Side-chain substitutions in an antibody Fv modelled against a Campylobacter DUF4102 domain-containing protein

The binder covered a surface of the Campylobacter DUF4102 domain-containing protein made mostly of β-strands and their adjoining loops. This surface combined exposed hydrophobic side chains with many lysines and arginines and a few acidic and polar residues.

Target sequence: MLTQKDIVNISPKDKKFLISDSDNLFVLVYPSGKKSFVFDCKDPKTRKLKRITLGQFPQISIKEARDKKMR

Starting antibody Fv: VH: EVKLEESGGGLVQPGGSMKLSCAASGFTLSSYAMNWVRQSPEKGLEWVAEIDYDDGKIAIYYAESVKERFTILRDDSKSSVYLQMNSLRAEDTGIYYCSRGHEGSHPGPLGLLLVWGAGTTVTVSS VL: DIQMTQSPTSLSASVGETVTITCRTSENITVVLTWYQQKQGKSPQVLVYNAKNLMDGVPSRFSGSGSGTQYSLKINSLQPEDFGTYYCQHIKSLPFTFGGGTKLEIK

Co-folded model of the target and the binder:
């Protein structure tokens, strides 16, 4: 599982990429240096697999992202 | 019903050109990243290109093996994606699939290809 | 680019047997791995996303596991409909790369 320090220390690359925190929760890192918390889940109505954005680091913390994932 | 239908494949000589088409139906094309993936007996499945919207702007990515020879295009008004292939080589031979990726400016699972067409065959041979 | 090394290249097994297909990656892909099944003459279909999550409609005899640089797809109690070719793919970053495939033949 990631710490806040781990996320601060992620350097951006030329193309966006994912770093896993926990089951289906990732940090999506953009070339600009933007870091978003994303969560893969199935829509309860359609059952389609979706990725939802929970918020951006550092505006929300990894702890807050994990709390939102449980909702 | 979500569907993808590729066309435009055939026989072509090395150094030649060919344009593949992918007709999409049952969804709004502009909401999704669209991909070309090819398959050959020698290399198996190989991702070729993606066209996406990132922060409201067109973003295009190519596999290194096709970069500067292939051009991916989309025409959202015709619900179609294209692959212009130039300077074709024998190693470009294979079945070319169009596949729907993640939602464009609203991320879905990156690289997860849930919807595939049946493919169109490209043969590069003298 | 992240290299995906899939083994075995081919496999023959009897109905009712259990088989395991492995995928080794050249770098840590942090469980961002997809398993595909391709039946003869058809396009690939996703079986497993993010290493261990089954797509709806995939029988529970399929299971995915692994982390870091080593991943596995296990098929318990093989059925005749499981014949085909299986591919792993990472989706951590571009370019997305696939394993070389495992052809599963059922005796």
């Amino acid at each position: 599982m990631l710490t806040q320090k781990d996320i601060v220390n992620i350097s951006p690359k030329d193309k966006k990429f994912l770093i896993s925190d926990s089951d289906n929760l990732f940090v999506l890192v953009y070339p600009s240096g933007k870091k978003s918390f994303v969560f893969d889940c199935k829509d309860p109505k359609t059952r389609k697999l979706k990725r939802i954005t929970l918020g951006q680091f550092p505006q929300i913390s990894i702890k807050e992202a994990r709390d939102k994932k449980m909702r | 019903e979500v569907k993808l239908e590729e066309s435009g494949g055939g026989l072509v000589q090395p150094g030649g050109s060919m344009k593949l088409s992918c007709a999409a139906s049952g969804f709004t094309l502009s909401s999704y990243a669209m991909n070309w993936v090819r398959q050959s007996p020698e290399k198996g499945l190989e991702w070729v290109a993606e066209i996406d919207y990132d922060d409201g702007k067109i973003a295009i990515y190519y596999a290194e093996s096709v970069k500067e020879r292939f051009t991916i295009l989309r025409d959202d008004s015709k619900s179609s994606v294209y692959l212009q292939m130039n300077s074709l080589r024998a190693e470009d031979t294979g079945i070319y699939y169009c596949s729907r990726g993640h939602e464009g400016s609203h991320p879905g699972p990156l690289g997860l290809l849930l919807v595939w067409g049946a493919g169109t065959t490209v043969t590069v041979s003298s | 680019d992240i290299q995906m090394t899939q083994s075995p290249t081919s496999l023959s097994a009897s109905v009712g047997e259990t088989v395991t297909i492995t995928c080794r990656t050249s770098e840590n892909i942090t469980v961002v791995l997809t398993w595909y099944q391709q039946k003869q003459g058809k396009s690939p279909q996703v079986l497993v996303y993010n290493a261990k999550n089954l797509m709806d409609g995939v029988p529970s005899r399929f299971s995915g596991s692994g982390s870091g640089t080593q991943y596995s797809l296990k098929i318990n109690s093989l059925q005749p409909e499981d014949f085909g070719t299986y591919y792993c793919q990472h989706i951590k970053s571009l370019p997305f790369t696939f394993g070389g495939g495992t052809k599963l033949e059922i005796k």

All structures and binding outcomes were computed rather than measured. Binder residues carry the prefix H: or L: for the heavy or light chain, target residues carry none, and numbering is sequential along each chain rather than by an antibody scheme. Each trial was made on the best design so far, called the parent, and compared with it.

Trial 1 introduced H:G108→Y/L:L94→E. H:G108 in CDR-H3 had no persistent target contact, and L:L94 in CDR-L3 only grazed K15 and K16. Predicted binding was about the same as the parent's. The tyrosine lay against K16, F17, L18 and L28, the glutamate formed a salt bridge with K15, and H:L110 reached K50. The contacts did not explain why these additions brought no net benefit, and neither substitution was kept.

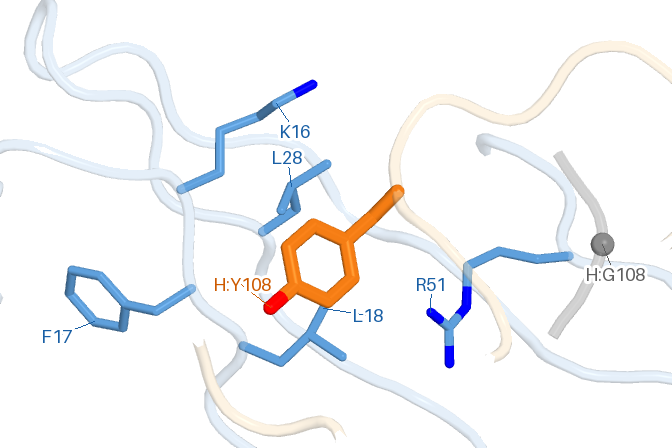
H:G108→Y near K16, F17, L18 and L28, with the old binder superposed on the new pose, the old residue gray, the new one orange and target residues blue. These views use one predicted model apiece and draw its polar contacts as dashes; a bond that most other predictions lack is treated as absent in the text.

Trial 2 made the single substitution H:H102→Q in CDR-H3, where the histidine had no consistent contact with the target. It came out a winner for predicted binding and was carried forward. The glutamine hydrogen-bonded to D40 and rested against K50 and R51, while neighboring H:E103 gained a main-chain hydrogen bond with the backbone of R51. The flexible amide probably reached a partner that the histidine ring could not, helping the loop settle along the target strand.

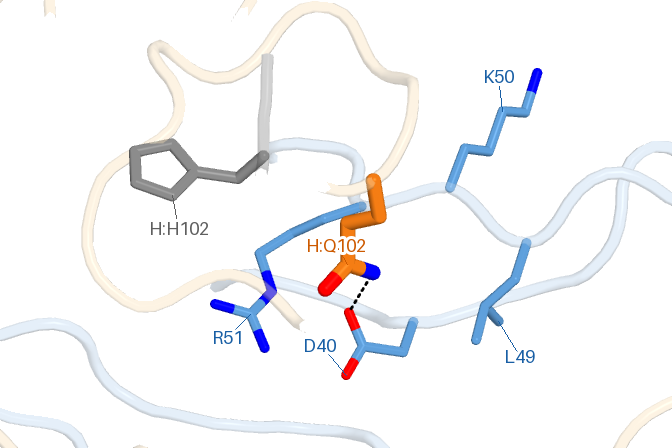
H:H102→Q with D40, L49, K50 and R51, the old binder superposed on the new pose.

Trial 3 combined H:L110→F/L:M55→F. H:L110 in CDR-H3 sat against K16, F17 and L18 and bonded to R51 through its backbone, while L:M55 in CDR-L2 brushed K42 and L49. Against the parent, the variant lost on predicted affinity. H:F110 retained K16 and the R51 bond but left F17 and L18. L:F55 met L49, yet L:Y49 and L:L54 lost their hold on K42, and H:E103 its backbone pairing with L49. The rigid rings may have crowded a closely fitted interface, though their effects were not separated.

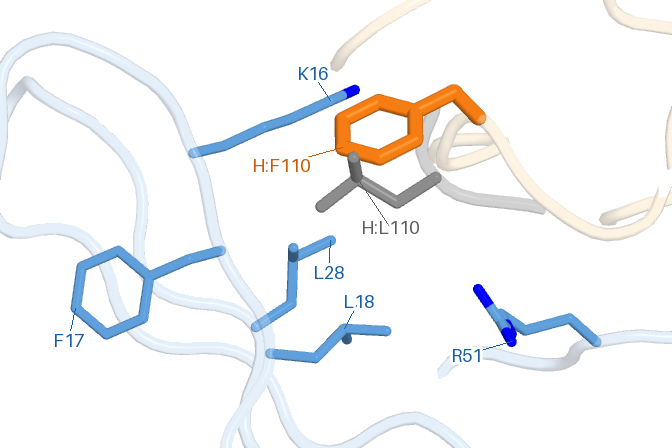
H:L110→F with K16, F17, L18, L28 and R51.

Trial 4 tested L:T30→W/L:D56→Q. L:T30 in CDR-L1 touched S20 and hydrogen-bonded to its backbone, and L:D56 in CDR-L2 formed salt bridges with K42 and R47. The model flagged the pair as probably binding more loosely than the parent. The tryptophan covered I19 and S20 but bonded to S20 only through its own main chain, and the glutamine touched R47 with no salt bridge. L:K92 gained contact with F17, but lost its side-chain bond to the L18 backbone and approached the like-charged K13. Lost charge pairing and hydrogen bonding plausibly outweighed the added packing.

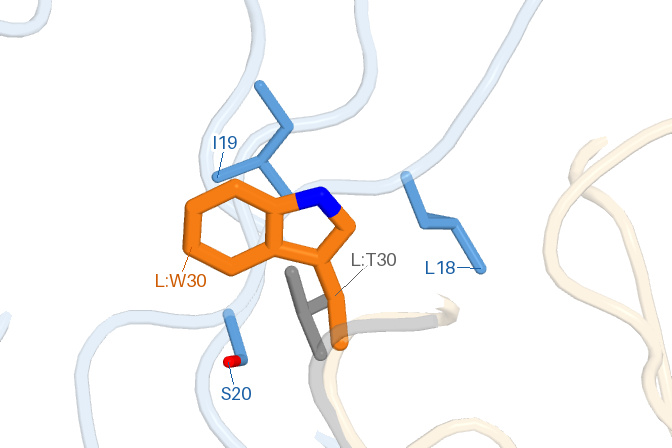
L:T30→W with L18, I19 and S20.

Trial 5 introduced H:L110→V/L:V31→S. The leucine lay across K16, F17 and L18, whereas L:V31 in CDR-L1 made only marginal contact with S20. The combination was judged a loser for computed binding. Neither new residue held a stable target contact, and the L:K92 side chain again released L18. Valine was probably too short to reach the hydrophobic patch. Together with the phenylalanine result, this suggested that leucine's length and shape suited the site, although each test included a second substitution.

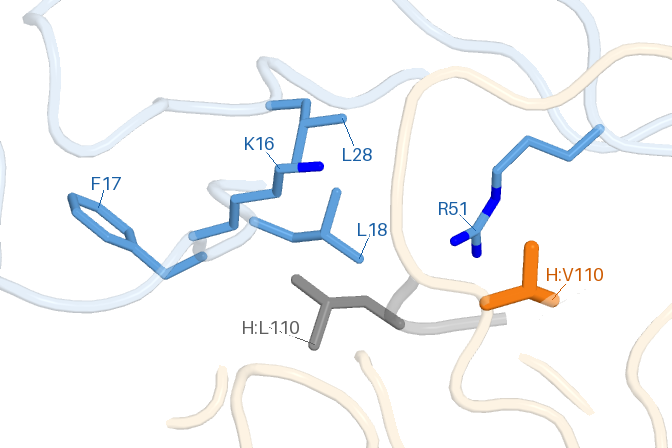
H:L110→V with K16, F17, L18, L28 and R51.

Trial 6 combined H:S105→D/L:T30→E. H:S105 in CDR-H3 scarcely reached R51, and L:T30 was bonded to the backbone of S20. The variant beat the parent on predicted affinity, and both substitutions were retained. The aspartate lay against I52 and T53 and hydrogen-bonded to the backbone and side chain of T53. The glutamate bonded in the same way to S20 while leaning on I19. H:D52 also gained a salt bridge with K16, although L:V32 and the L:K92 side chain gave up interactions with L18. Carboxylates are good acceptors for backbone amides and hydroxyls, so either substitution could have supplied the gain.

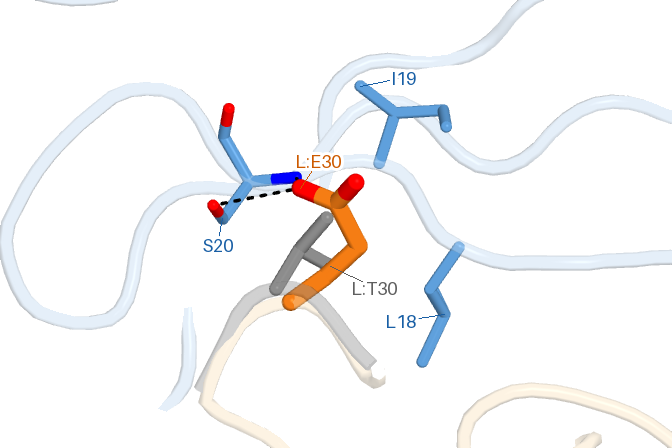
L:T30→E with L18, I19 and S20.

Trial 7 made L:K92→R in CDR-L3, where the lysine's main chain paired with that of L18. Modelled binding was essentially indistinguishable from the parent's, and the lysine stayed. Arginine preserved the pairing, added a side-chain bond to the L18 backbone and contacted F17, but it also placed positive charge near K13. Repulsion may have cancelled the new interactions.

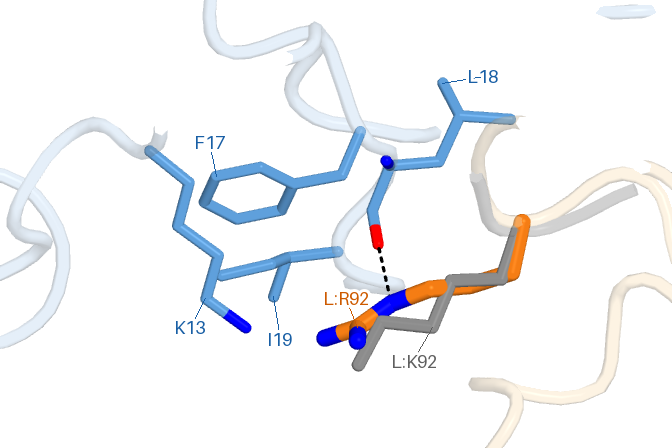
L:K92→R with K13, F17, L18 and I19.

Trial 8 tested L:Y49→I at a framework position whose tyrosine rested against K42 and L49. It was a loser for predicted binding by a wide margin. Isoleucine kept only the L49 contact. Packing also disappeared between L:D56 and K42, H:E103 and K50, and H:D54 and K16, although L:V32 regained L18. The broad aromatic ring probably supported the aliphatic stem of K42 in a way that a shorter, branched side chain could not.

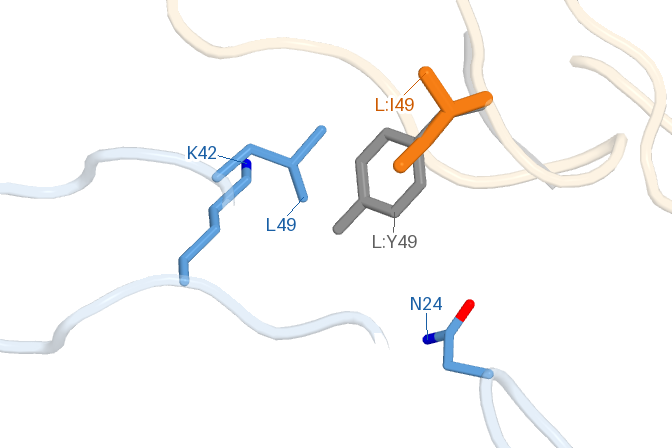
L:Y49→I with N24, K42 and L49.

Trial 9 introduced H:D55→H/L:Y49→L. H:D55 in CDR-H2 formed a salt bridge with K34, and L:Y49 lay against K42 and L49. Against the parent, the variant lost heavily on computed affinity. The complex could not be placed reliably, so no new contacts could be described. The result was consistent with a need for the tyrosine, but removing the acidic partner of K34 may also have contributed.

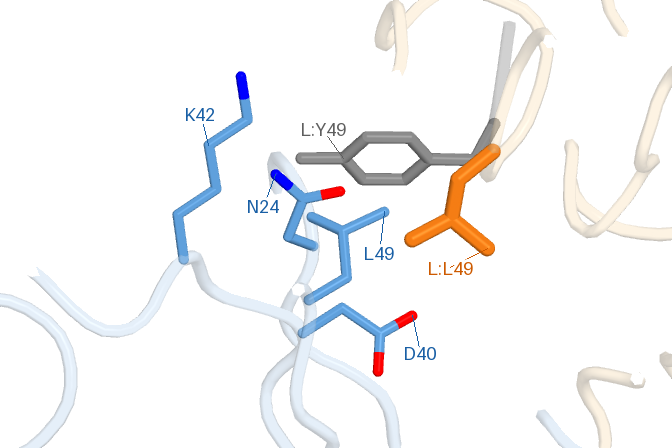
L:Y49→L with N24, D40, K42 and L49.

Trial 10 combined L:Y49→L/L:D56→S. Both original residues engaged K42, with the tyrosine also touching L49 and the aspartate also pairing with R47. The variant was flagged as probably binding far more loosely than the parent in the prediction. Again, no trustworthy binding geometry emerged. Loss of the aspartate's charge may have mattered, but removal of L:Y49 was the feature shared with the large declines in trials 8 and 9.

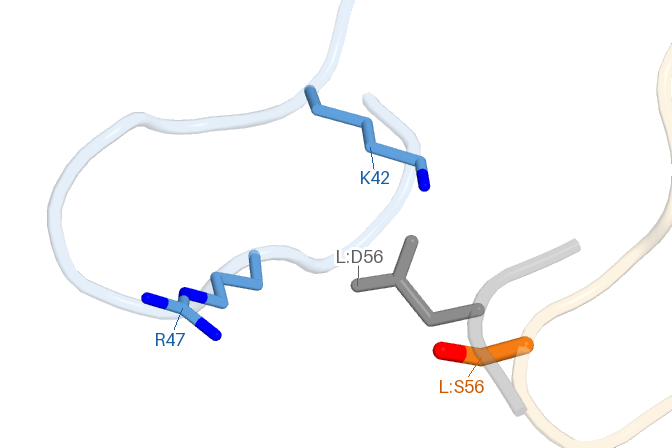
L:D56→S with K42 and R47.

Trial 11 tested L:K92→V/L:L94→Y in CDR-L3. L:K92 was paired backbone to backbone with L18, and L:L94 lay at the fringe of K15 and K16. The pair proved neutral for predicted binding and was not adopted. Valine kept the backbone bond and joined L:V32 against L18, while the tyrosine contacted K15 and K16 and H:D54 lost K16. The main-chain bond survived with lysine, arginine or valine, which probably explained the tolerance of that position.

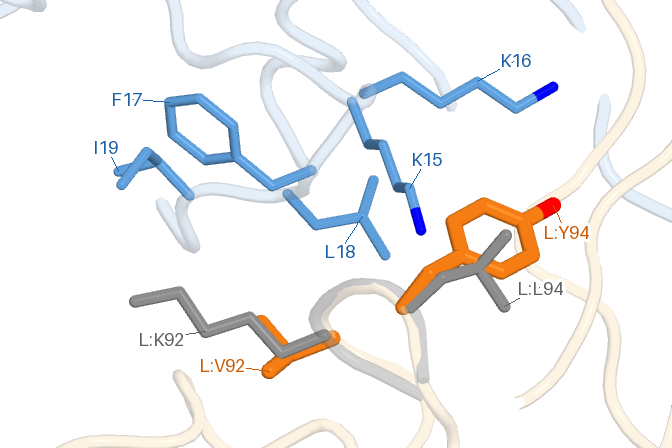
L:K92→V/L:L94→Y with K15, K16, F17, L18 and I19.

Trial 12 introduced H:P109→Q/L:I91→S. H:P109 in CDR-H3 contacted K16 and L28 and bonded to R51 through its backbone, while L:I91 in CDR-L3 skimmed L18 and R51. The variant won on modelled affinity and became the parent. Glutamine kept the L28 contact and backbone bond, lay along R51 and added a hydrogen bond to T53, whereas the serine only grazed L18. Nearby, the H:G108 backbone bonded to K16, H:L110 reached L28, and H:Q102 gained contact with L49 as H:L114 lost it. The new amide and a less constrained loop offered a likely explanation, but the smaller light-chain residue might also have made room.

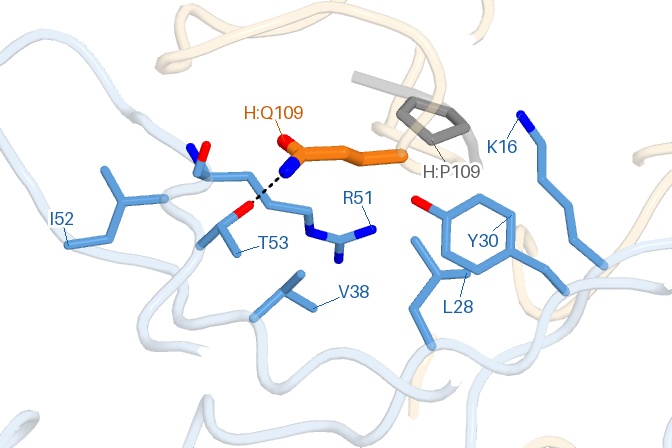
H:P109→Q with K16, L28, R51, T53 and neighboring target residues.

Trial 13 combined H:Q109→R/L:N50→H. The glutamine engaged L28, R51 and T53, and L:N50 in CDR-L2 hydrogen-bonded to N24 and D40 while touching F26. Binding was predicted to be looser than the parent's. Arginine made only glancing contact with K16 and R51, and histidine kept F26 and D40 but lost N24. The H:D52 salt bridge with K16 and the packing of H:E103 against K48 also disappeared. A positive side chain was probably unwelcome between basic target residues, though the missing N24 bond could have shared the blame.

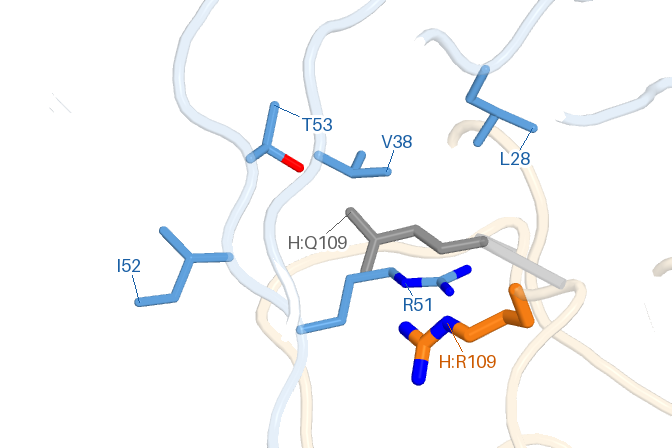
H:Q109→R with L28, V38, R51, I52 and T53.

Trial 14 made L:L54→R in CDR-L2, where the leucine bonded to K42 through its main chain. The substitution was judged neutral for computed binding and was not kept. Arginine made the same backbone bond and added nothing, suggesting that this side chain pointed away from the interface.

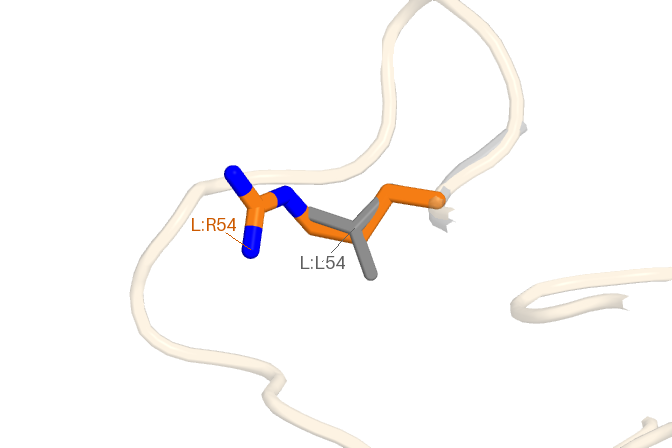
L:L54→R, with no target residue close enough to be drawn.

Trial 15 tested L:E30→M/L:S91→R. The glutamate leaned on I19 and hydrogen-bonded to the S20 backbone, and the serine lightly touched L18. Against the parent, the variant lost on predicted affinity. Methionine retained I19 but not the hydrogen bond, arginine remained marginal to L18, and H:Q102 lost contact with L49. Like tryptophan, methionine lacked the side-chain oxygen with which threonine and glutamate had engaged the S20 backbone. This was a plausible cause, although a cost from the bulky arginine could not be excluded.

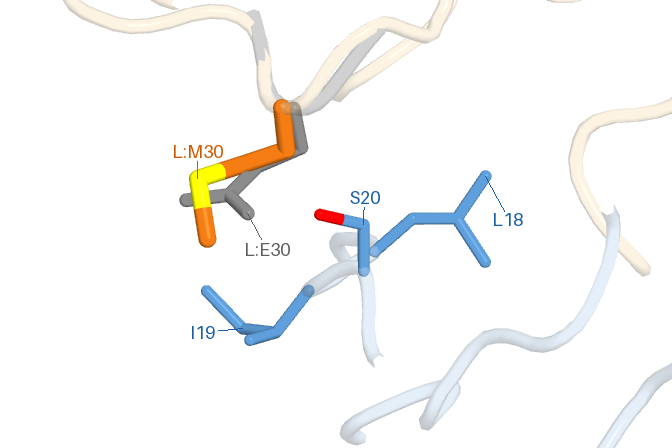
L:E30→M with L18, I19 and S20.

The best design overall came from trial 12 and carried H:H102→Q/H:S105→D/H:P109→Q/L:T30→E/L:I91→S. Its predicted binding was far better than that of the starting Fv, and its interface was modelled with confidence.

Final sequence: VH: EVKLEESGGGLVQPGGSMKLSCAASGFTLSSYAMNWVRQSPEKGLEWVAEIDYDDGKIAIYYAESVKERFTILRDDSKSSVYLQMNSLRAEDTGIYYCSRGQEGDHPGQLGLLLVWGAGTTVTVSS VL: DIQMTQSPTSLSASVGETVTITCRTSENIEVVLTWYQQKQGKSPQVLVYNAKNLMDGVPSRFSGSGSGTQYSLKINSLQPEDFGTYYCQHSKSLPFTFGGGTKLEIK

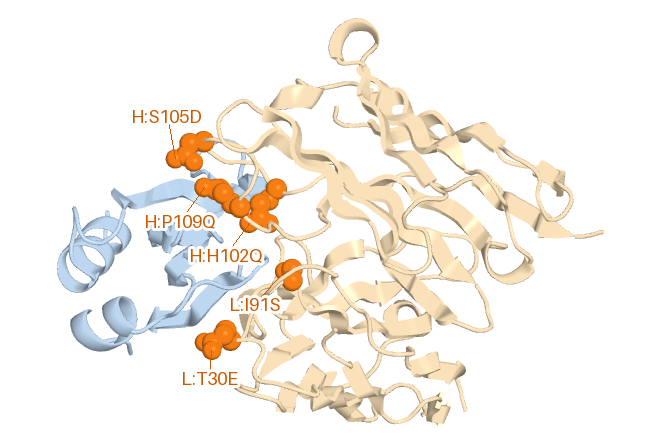
The whole final complex, with the target pale blue, the binder pale orange and side chains that differ from the start as orange spheres.

Overall, the predictions favored hydrophobic anchors surrounded by hydrogen bonds to the target's strands. The clearest anchor was the aromatic L:Y49 against K42 and L49, supported by a leucine at H:110 over F17, L18 and L28. Glutamine at H:102, bonded to D40, was the only gain isolated by a single substitution. Paired substitutions supported a neutral amide at H:109 and carboxylates at H:105 and L:30, directed at T53 and S20. The favored designs also retained the acidic L:D56 beside K42 and R47, and the amide of L:N50 between N24 and D40.

Positions L:54 and L:92, which bound mainly through their backbones, tolerated the side chains tried, and extra contacts from H:108 and L:94 brought no evident benefit. The predictions argued most strongly against aliphatic replacements for L:Y49. More tentatively, they disfavored resizing H:L110, neutralizing L:D56, placing a large hydrophobic residue at L:30 and adding positive charge at H:109 on this already basic surface.